Target, RNA pyrophosphohydrolase from the Terrabacteria group (possibly a single domain of it): MTVRSSVQALILRERHVLVVVKRDAQGELYVLPGGGQEFGETLEQAVARECREEIGARVRVEGLLTVREFISGHHPTSSEPPGVHVVNHVFACTLLEEPRPGHAGDPDQEGVRWLPLEALPRLRFFPRRLAELLARGLEIPSYLGDVN

Starting antibody Fv: VH: EVQLQESGPSLVKPSQTLSLTCSVTGDSVTNRLWSWIRKFPGNKLEYMGYIYNNGNASYHPSLKSRISITRDTSKNQYYLQLNSVTTEDTATYYCASLRDGVWGAGTTVTVSS VL: DIVLTQSPATLSVTPGDSVSLSCRASQSVIILLHWYQQKSHESPRLLIKYASDLMSGIPSRFSGSGSGTDFTLSINSVETEDFGMYFCQQFVSPYITFGGGTKLEIK

Predicted starting complex, target first:
Amino acid sequence: MTVRSSVQALILRERHVLVVVKRDAQGELYVLPGGGQEFGETLEQAVARECREEIGARVRVEGLLTVREFISGHHPTSSEPPGVHVVNHVFACTLLEEPRPGHAGDPDQEGVRWLPLEALPRLRFFPRRLAELLARGLEIPSYLGDVN
Amino acid sequence: EVQLQESGPSLVKPSQTLSLTCSVTGDSVTNRLWSWIRKFPGNKLEYMGYIYNNGNASYHPSLKSRISITRDTSKNQYYLQLNSVTTEDTATYYCASLRDGVWGAGTTVTVSS
Amino acid sequence: DIVLTQSPATLSVTPGDSVSLSCRASQSVIILLHWYQQKSHESPRLLIKYASDLMSGIPSRFSGSGSGTDFTLSINSVETEDFGMYFCQQFVSPYITFGGGTKLEIK
């Protein structure tokens, strides 16, 4: 078992956040675009690559916003299998072109949506702490901890 | 208790600019998102736009070329300006905080020559 | 724009009847749909947030249900004070839209 590095892009427009639509046993859920860092790439390269793959769009990477961890065994309501430990790096990003609907690294899609920030706590948006911070317009700490 | 009151002309001529004021009491104009909505004859409601707590505004694309929403924090007011009006802009205009469900009483504006 | 279609356009009932008002969205709004009441010469009044969350001070005879594209406002045993217009509103899009309304009137 290993600790994995991952990245996500926070992309905001008109008090909406761009999300990828996923499904688990409990139905639709919403996450920031992103994925695992590959060997040989920097975090900024990883987040740019994941945006091309998941939302079909180039982005300008504006900087690291926060880091959080996810340790699946600490979150019994998560659909993730046991033994997952990810250090996730959230970058502020700006779209350089319009995202392509339905492209989310998986061909099915309703895969990409804009969601209003104020509604995130009422929706299955993860991580939950980021949903609360964004909805309330609060400053995001540089480290969020182990959050689901 | 937050209260909203619209004020402005009841009659505007075509091609002129419609200017409305919303007076806010019971909260600061900087503390919420404030909207303008209009209700046409026939009961159709149209969202026009809103102003953020930082003073920036967002507008419906159909109005974007001729609408402006601004505020004055010292008077605790925010404003609608709609340029180049036509008879199709005849409506009852409301100011509102849609998130909180608080609406002004509305002001009816007729655009006619 | 997301089009919200309300039906029926007019609903004539006797006090004591139970009624359901429909709102259909042209695309999914998830649960990001609100219901308003507007009586003659009054401002709209927010009844229900997020499809089903009853606002404080609204009588429990009002309820909302639905998700995605199909939503219902129910009034169990209509009272004389309930007559007026009812609107649904979505806010999943930054460009908020309203339904065309249902007029609830006395038979």

The site on the target spans a loop bearing E14 and R15, strands bearing H16, R113 and P116, and the helical residues E118, A119 and R122, followed by L123. VL supplies most of the initial contacts, while VH rests against R15. Residues are numbered sequentially along each chain, not by an antibody convention. All structures and binding effects described here are computed, and none is measured.

## Round 1: VH 58, VL 50 and 93

The mutant combining VH S58->T, VL Y50->G and VL S93->K looks, in prediction, like a large step backward. VL Y50 originally lies against target R122, while the two serines only graze target E14 and H16. The variant has no reliable pose. Losing the tyrosine ring is a plausible cause, but the three replacements cannot be separated.

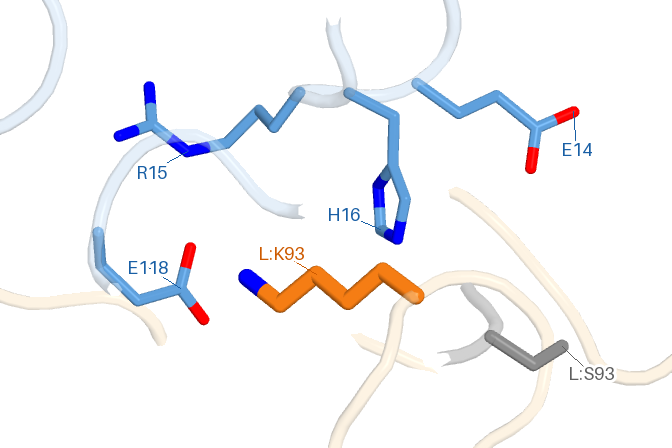
VL S93->K, overlaid on the earlier pose near target E14, R15, H16 and E118, with the old side chain gray, the new one orange and target residues blue. Dashes in these pictures mark polar contacts in a single prediction; a bond that most other predictions lack is treated as absent in the text.

## Round 2: VL 53

Carrying VL D53->L, the modelled complex appears far less stable than the incumbent, still the starting design. The aspartate in CDR-L2 forms a salt bridge with target R122. Leucine is similar in size but uncharged, and no dependable pose remains. Since this replacement is made alone, it suggests that the charge pair helps anchor the binder.

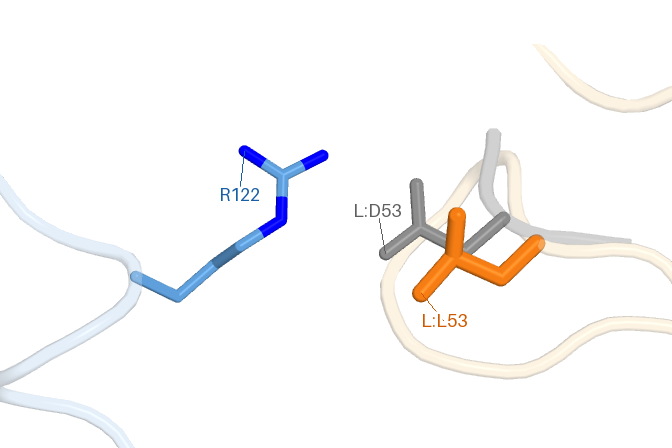
VL D53->L, overlaid on the earlier pose beside target R122.

## Round 3: VH 54 and 99

Introduced together, VH N54->D and VH R99->I give an improved predicted affinity, and both are carried forward. Position 54 has no steady target contact before or after. In CDR-H3, R99 also has none, whereas I99 packs against target E118. Although arginine might seem the natural partner for glutamate, it is the nonpolar side chain that makes contact, presumably with the glutamate's methylene groups. This may explain the gain, though D54 could contribute.

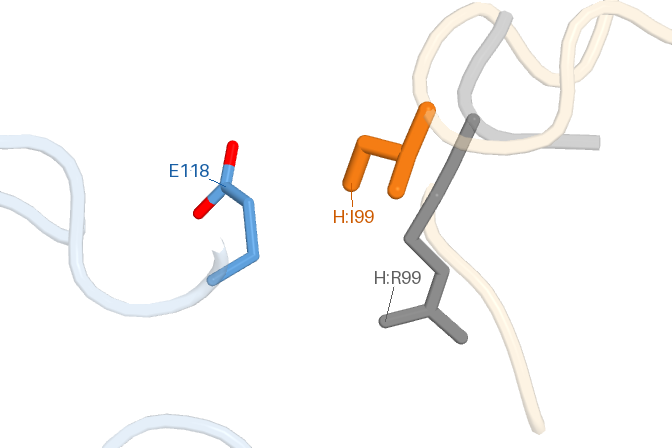
VH R99->I beside target E118.

## Round 4: VH 33 and VL 30

Following VH L33->T and VL I30->T, computed binding is sharply reduced. In the incumbent, VH L33 rests on target R15, and VL I30 on target Y30 and R113. The variant cannot be placed with confidence. Threonine is smaller and more polar than either residue, so it probably covers the arginines' hydrocarbon stems less well. Either replacement could be responsible.

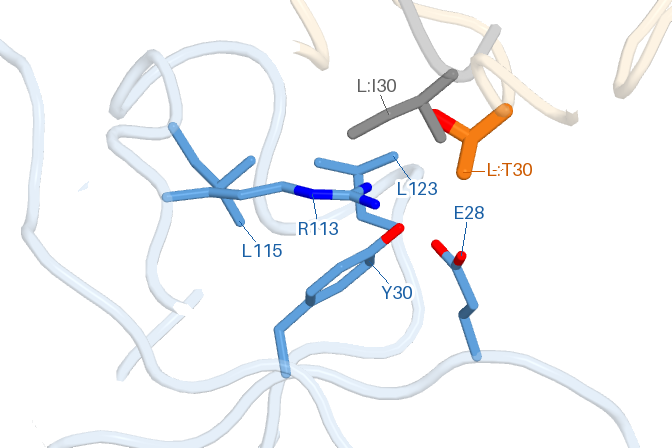
VL I30->T among target Y30, R113, L115 and L123.

## Round 5: VL 30, 32 and 50

With VL I30->T, L32->F and Y50->R, the binder is expected to bind much less tightly. Besides the contacts of VL I30 and Y50, this disturbs VL L32, which nestles against target P116, A119 and L123. No trustworthy pose emerges. Phenylalanine may crowd that nonpolar patch, and arginine at VL 50 would bring a like charge toward target R122, but neither effect is isolated.

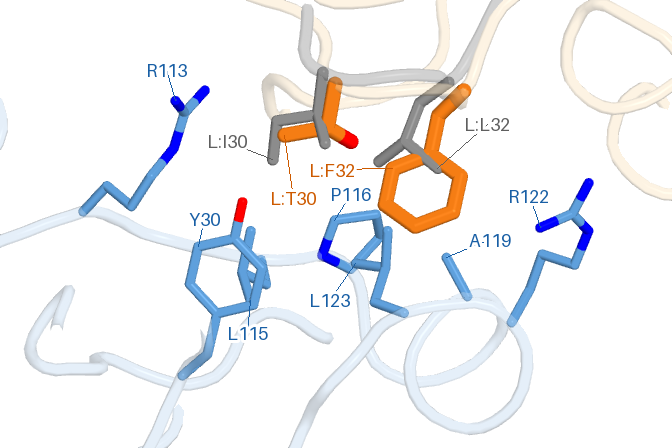
VL L32->F and I30->T, overlaid on the earlier pose near target Y30, R113, P116, A119 and L123.

## Round 6: VL 52

VL S52->N is evaluated alone, and this binder is predicted to bind far more weakly than the incumbent. The serine only brushes target R122, while the asparagine forms a hydrogen bond to it. The contacts do not explain the loss, and an added hydrogen bond evidently need not improve a design.

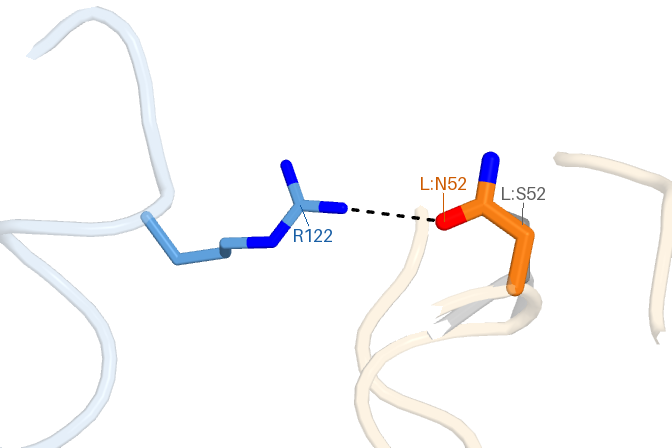
VL S52->N beside target R122.

## Round 7: VL 31 and 50

The VL I31->W and Y50->D mutant looks like a major setback in the model. VL I31 in CDR-L1 lies against target R122 and L123, with VL Y50 also on R122. The variant's placement is uncertain. Tryptophan may be too bulky here, and aspartate, though complementary to arginine in charge, gives up the tyrosine's broad surface.

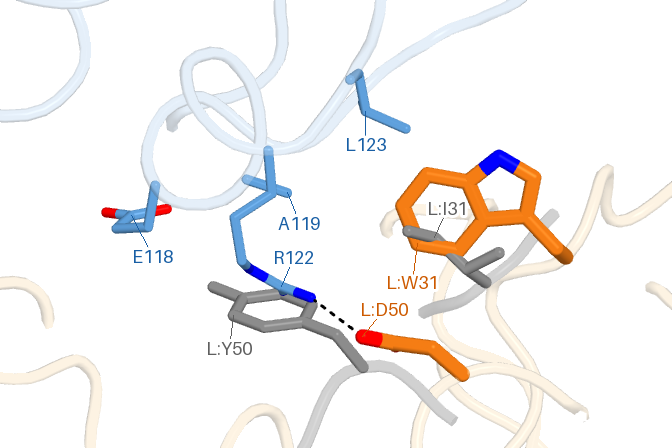
VL I31->W and Y50->D near target E118, A119, R122 and L123.

## Round 8: VL 92

Carrying VL V92->H, the complex appears more stable than the incumbent in prediction, and the replacement is kept. This CDR-L3 position retains its backbone hydrogen bond to target H16, and the histidine adds a hydrogen bond to target R113. Elsewhere, VH Y50 comes to rest on target R15. The likely advantage is that the longer side chain reaches an arginine that valine does not engage.

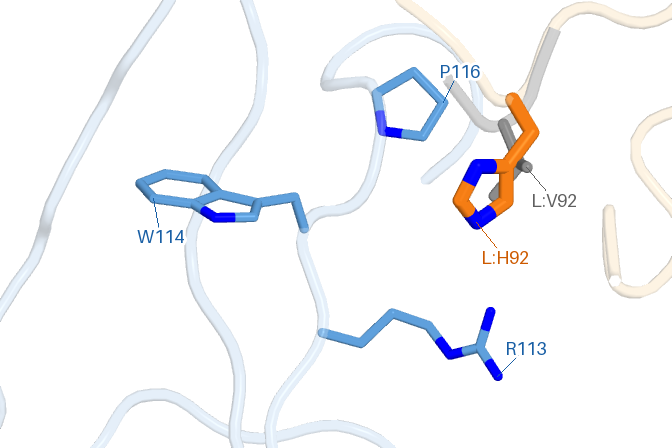
VL V92->H near target R113, W114 and P116.

## Round 9: VH 52 and VL 50

Introduced into the binder, VH Y52->H and VL Y50->Q give a severely compromised predicted affinity. In the incumbent, VH Y52 both packs against and hydrogen-bonds to target R15, while VL Y50 covers target A119 and R122. Without them, no convincing pose is found. Both new side chains can form hydrogen bonds but are smaller, suggesting that tyrosine's surface or reach matters at one or both positions.

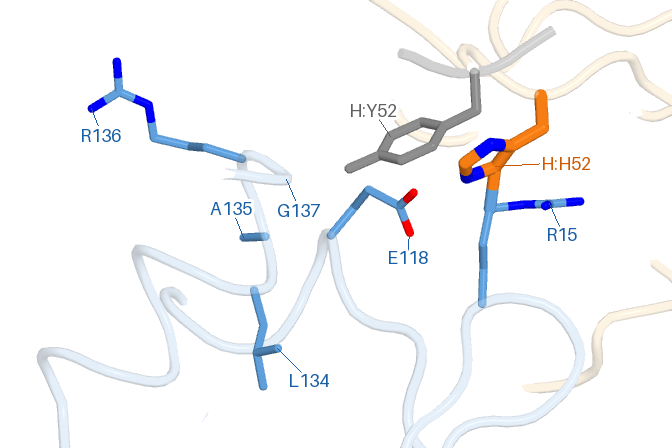
VH Y52->H with target R15, E118 and residues L134 to G137.

## Round 10: VL 31, 52 and 95

Following VL I31->L, S52->L and Y95->A, modelled binding is reduced. Where I31 packs against target R122 and L123, leucine merely skims R122. Position 52 stays in marginal contact with R122, and alanine at 95 loses the tyrosine's light touch on target E14. The poorer fit of an isomer at 31 hints that side-chain shape matters, although the other replacements may share the blame.

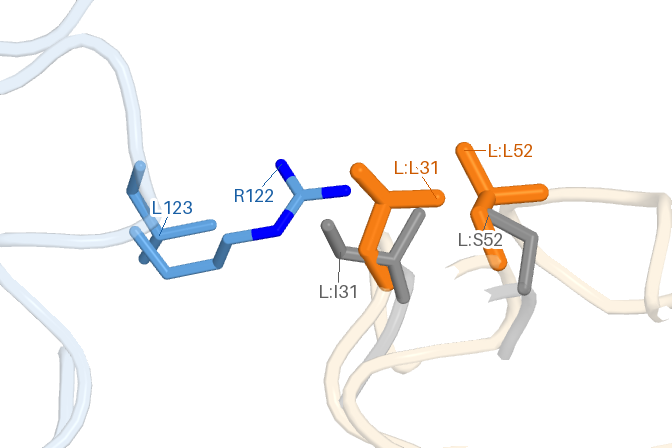
VL I31->L and S52->L beside target R122 and L123.

## Round 11: VL 31 and 93

With VL I31->V and S93->T, the binder is expected to bind far less tightly. Valine, one carbon shorter, only grazes target R122 and L123, and position 93 remains at the fringe of target H16. Other contacts disappear too: VH Y50 with target R15, VL F91 with P116, and the hydrogen bond from VL H92 to R113. Two conservative replacements thus seem to loosen the wider interface.

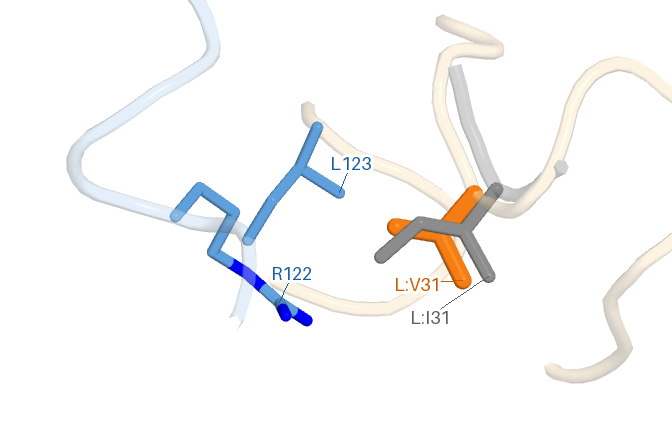
VL I31->V beside target R122 and L123.

## Round 12: VH 58, VL 55 and 92

VH S58->N, VL M55->E and VL H92->F are evaluated together. This binder is predicted to bind more strongly, and it becomes the incumbent. VL F92 keeps the backbone hydrogen bond to target H16 and packs against R113 in place of hydrogen-bonding to it, while VL F91 loses its contact with P116. VH N58 gains a faint contact with target E14, and VL 55 has no steady contact in either form. An aromatic face suits arginine, so F92 is a plausible contributor, though its share is unknown.

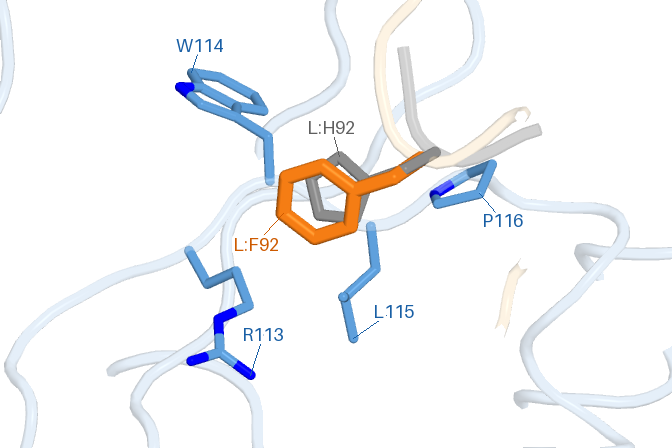
VL H92->F near target R113, W114, L115 and P116.

## Round 13: VH 32

The VH R32->K mutant looks like a wash in the prediction, and the incumbent stays. Neither side chain in this CDR-H1 position makes steady contact with the target, and the positive charge is preserved, which probably explains the indifference.

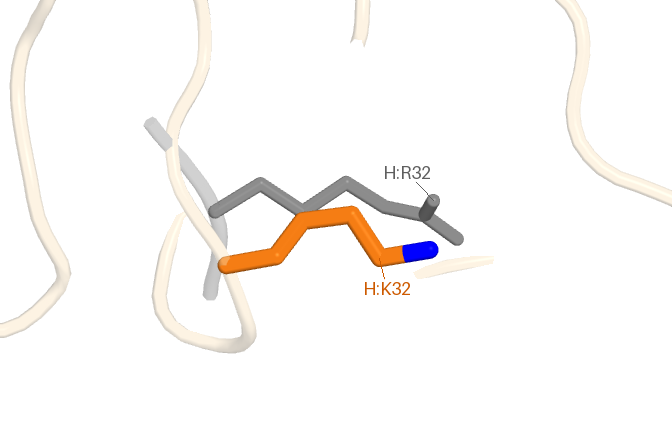
VH R32->K, with no target residue close enough to be drawn.

## Round 14: VL 30 and 52

Carrying VL I30->V and S52->A, the computed complex appears less stable than the incumbent. Valine still rests on target R113, but alanine loses the serine's glancing contact with R122, and VL L32 no longer packs against target L123. Trimming these side chains may slacken the fit of the neighboring loops.

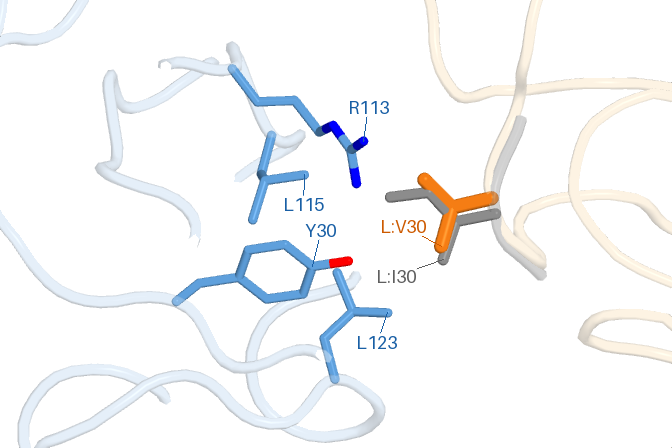
VL I30->V among target Y30, R113, L115 and L123.

## The resulting design

The best design overall comes from round 12. It carries VH N54->D, S58->N and R99->I with VL M55->E and V92->F. It is predicted to bind far better than the starting design, with a confidently modelled interface.

Final sequence: VH: EVQLQESGPSLVKPSQTLSLTCSVTGDSVTNRLWSWIRKFPGNKLEYMGYIYNDGNANYHPSLKSRISITRDTSKNQYYLQLNSVTTEDTATYYCASLIDGVWGAGTTVTVSS VL: DIVLTQSPATLSVTPGDSVSLSCRASQSVIILLHWYQQKSHESPRLLIKYASDLESGIPSRFSGSGSGTDFTLSINSVETEDFGMYFCQQFFSPYITFGGGTKLEIK

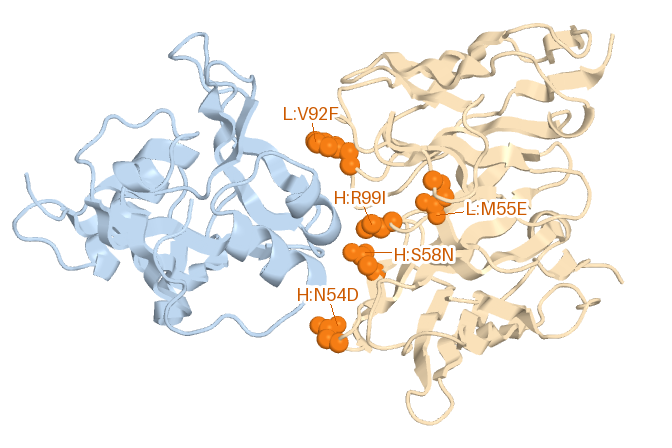
The whole final complex, with the target pale blue, the binder pale orange and side chains that differ from the start as orange spheres.

## What this target favors

The predictions favor a binder that packs around three target arginines. R122 takes an acidic partner at VL 53, with VL Y50 and I31 alongside. R113 takes VL I30 and a ring at VL 92, histidine or, in the best design, phenylalanine. R15 takes VH Y52. Completing the interface, VL L32 covers target P116, A119 and L123, VH I99 meets E118, VL P94 rests on E14 and H16, and the backbone of VL 92 hydrogen-bonds to H16.

The predictions disfavor removing the charge at VL 53 or placing asparagine at VL 52. Every variant that alters VL I30, I31 or Y50 also fares worse, even with close analogues at 30 and 31. Those replacements always come in combination, so the case for keeping each residue is suggestive rather than settled.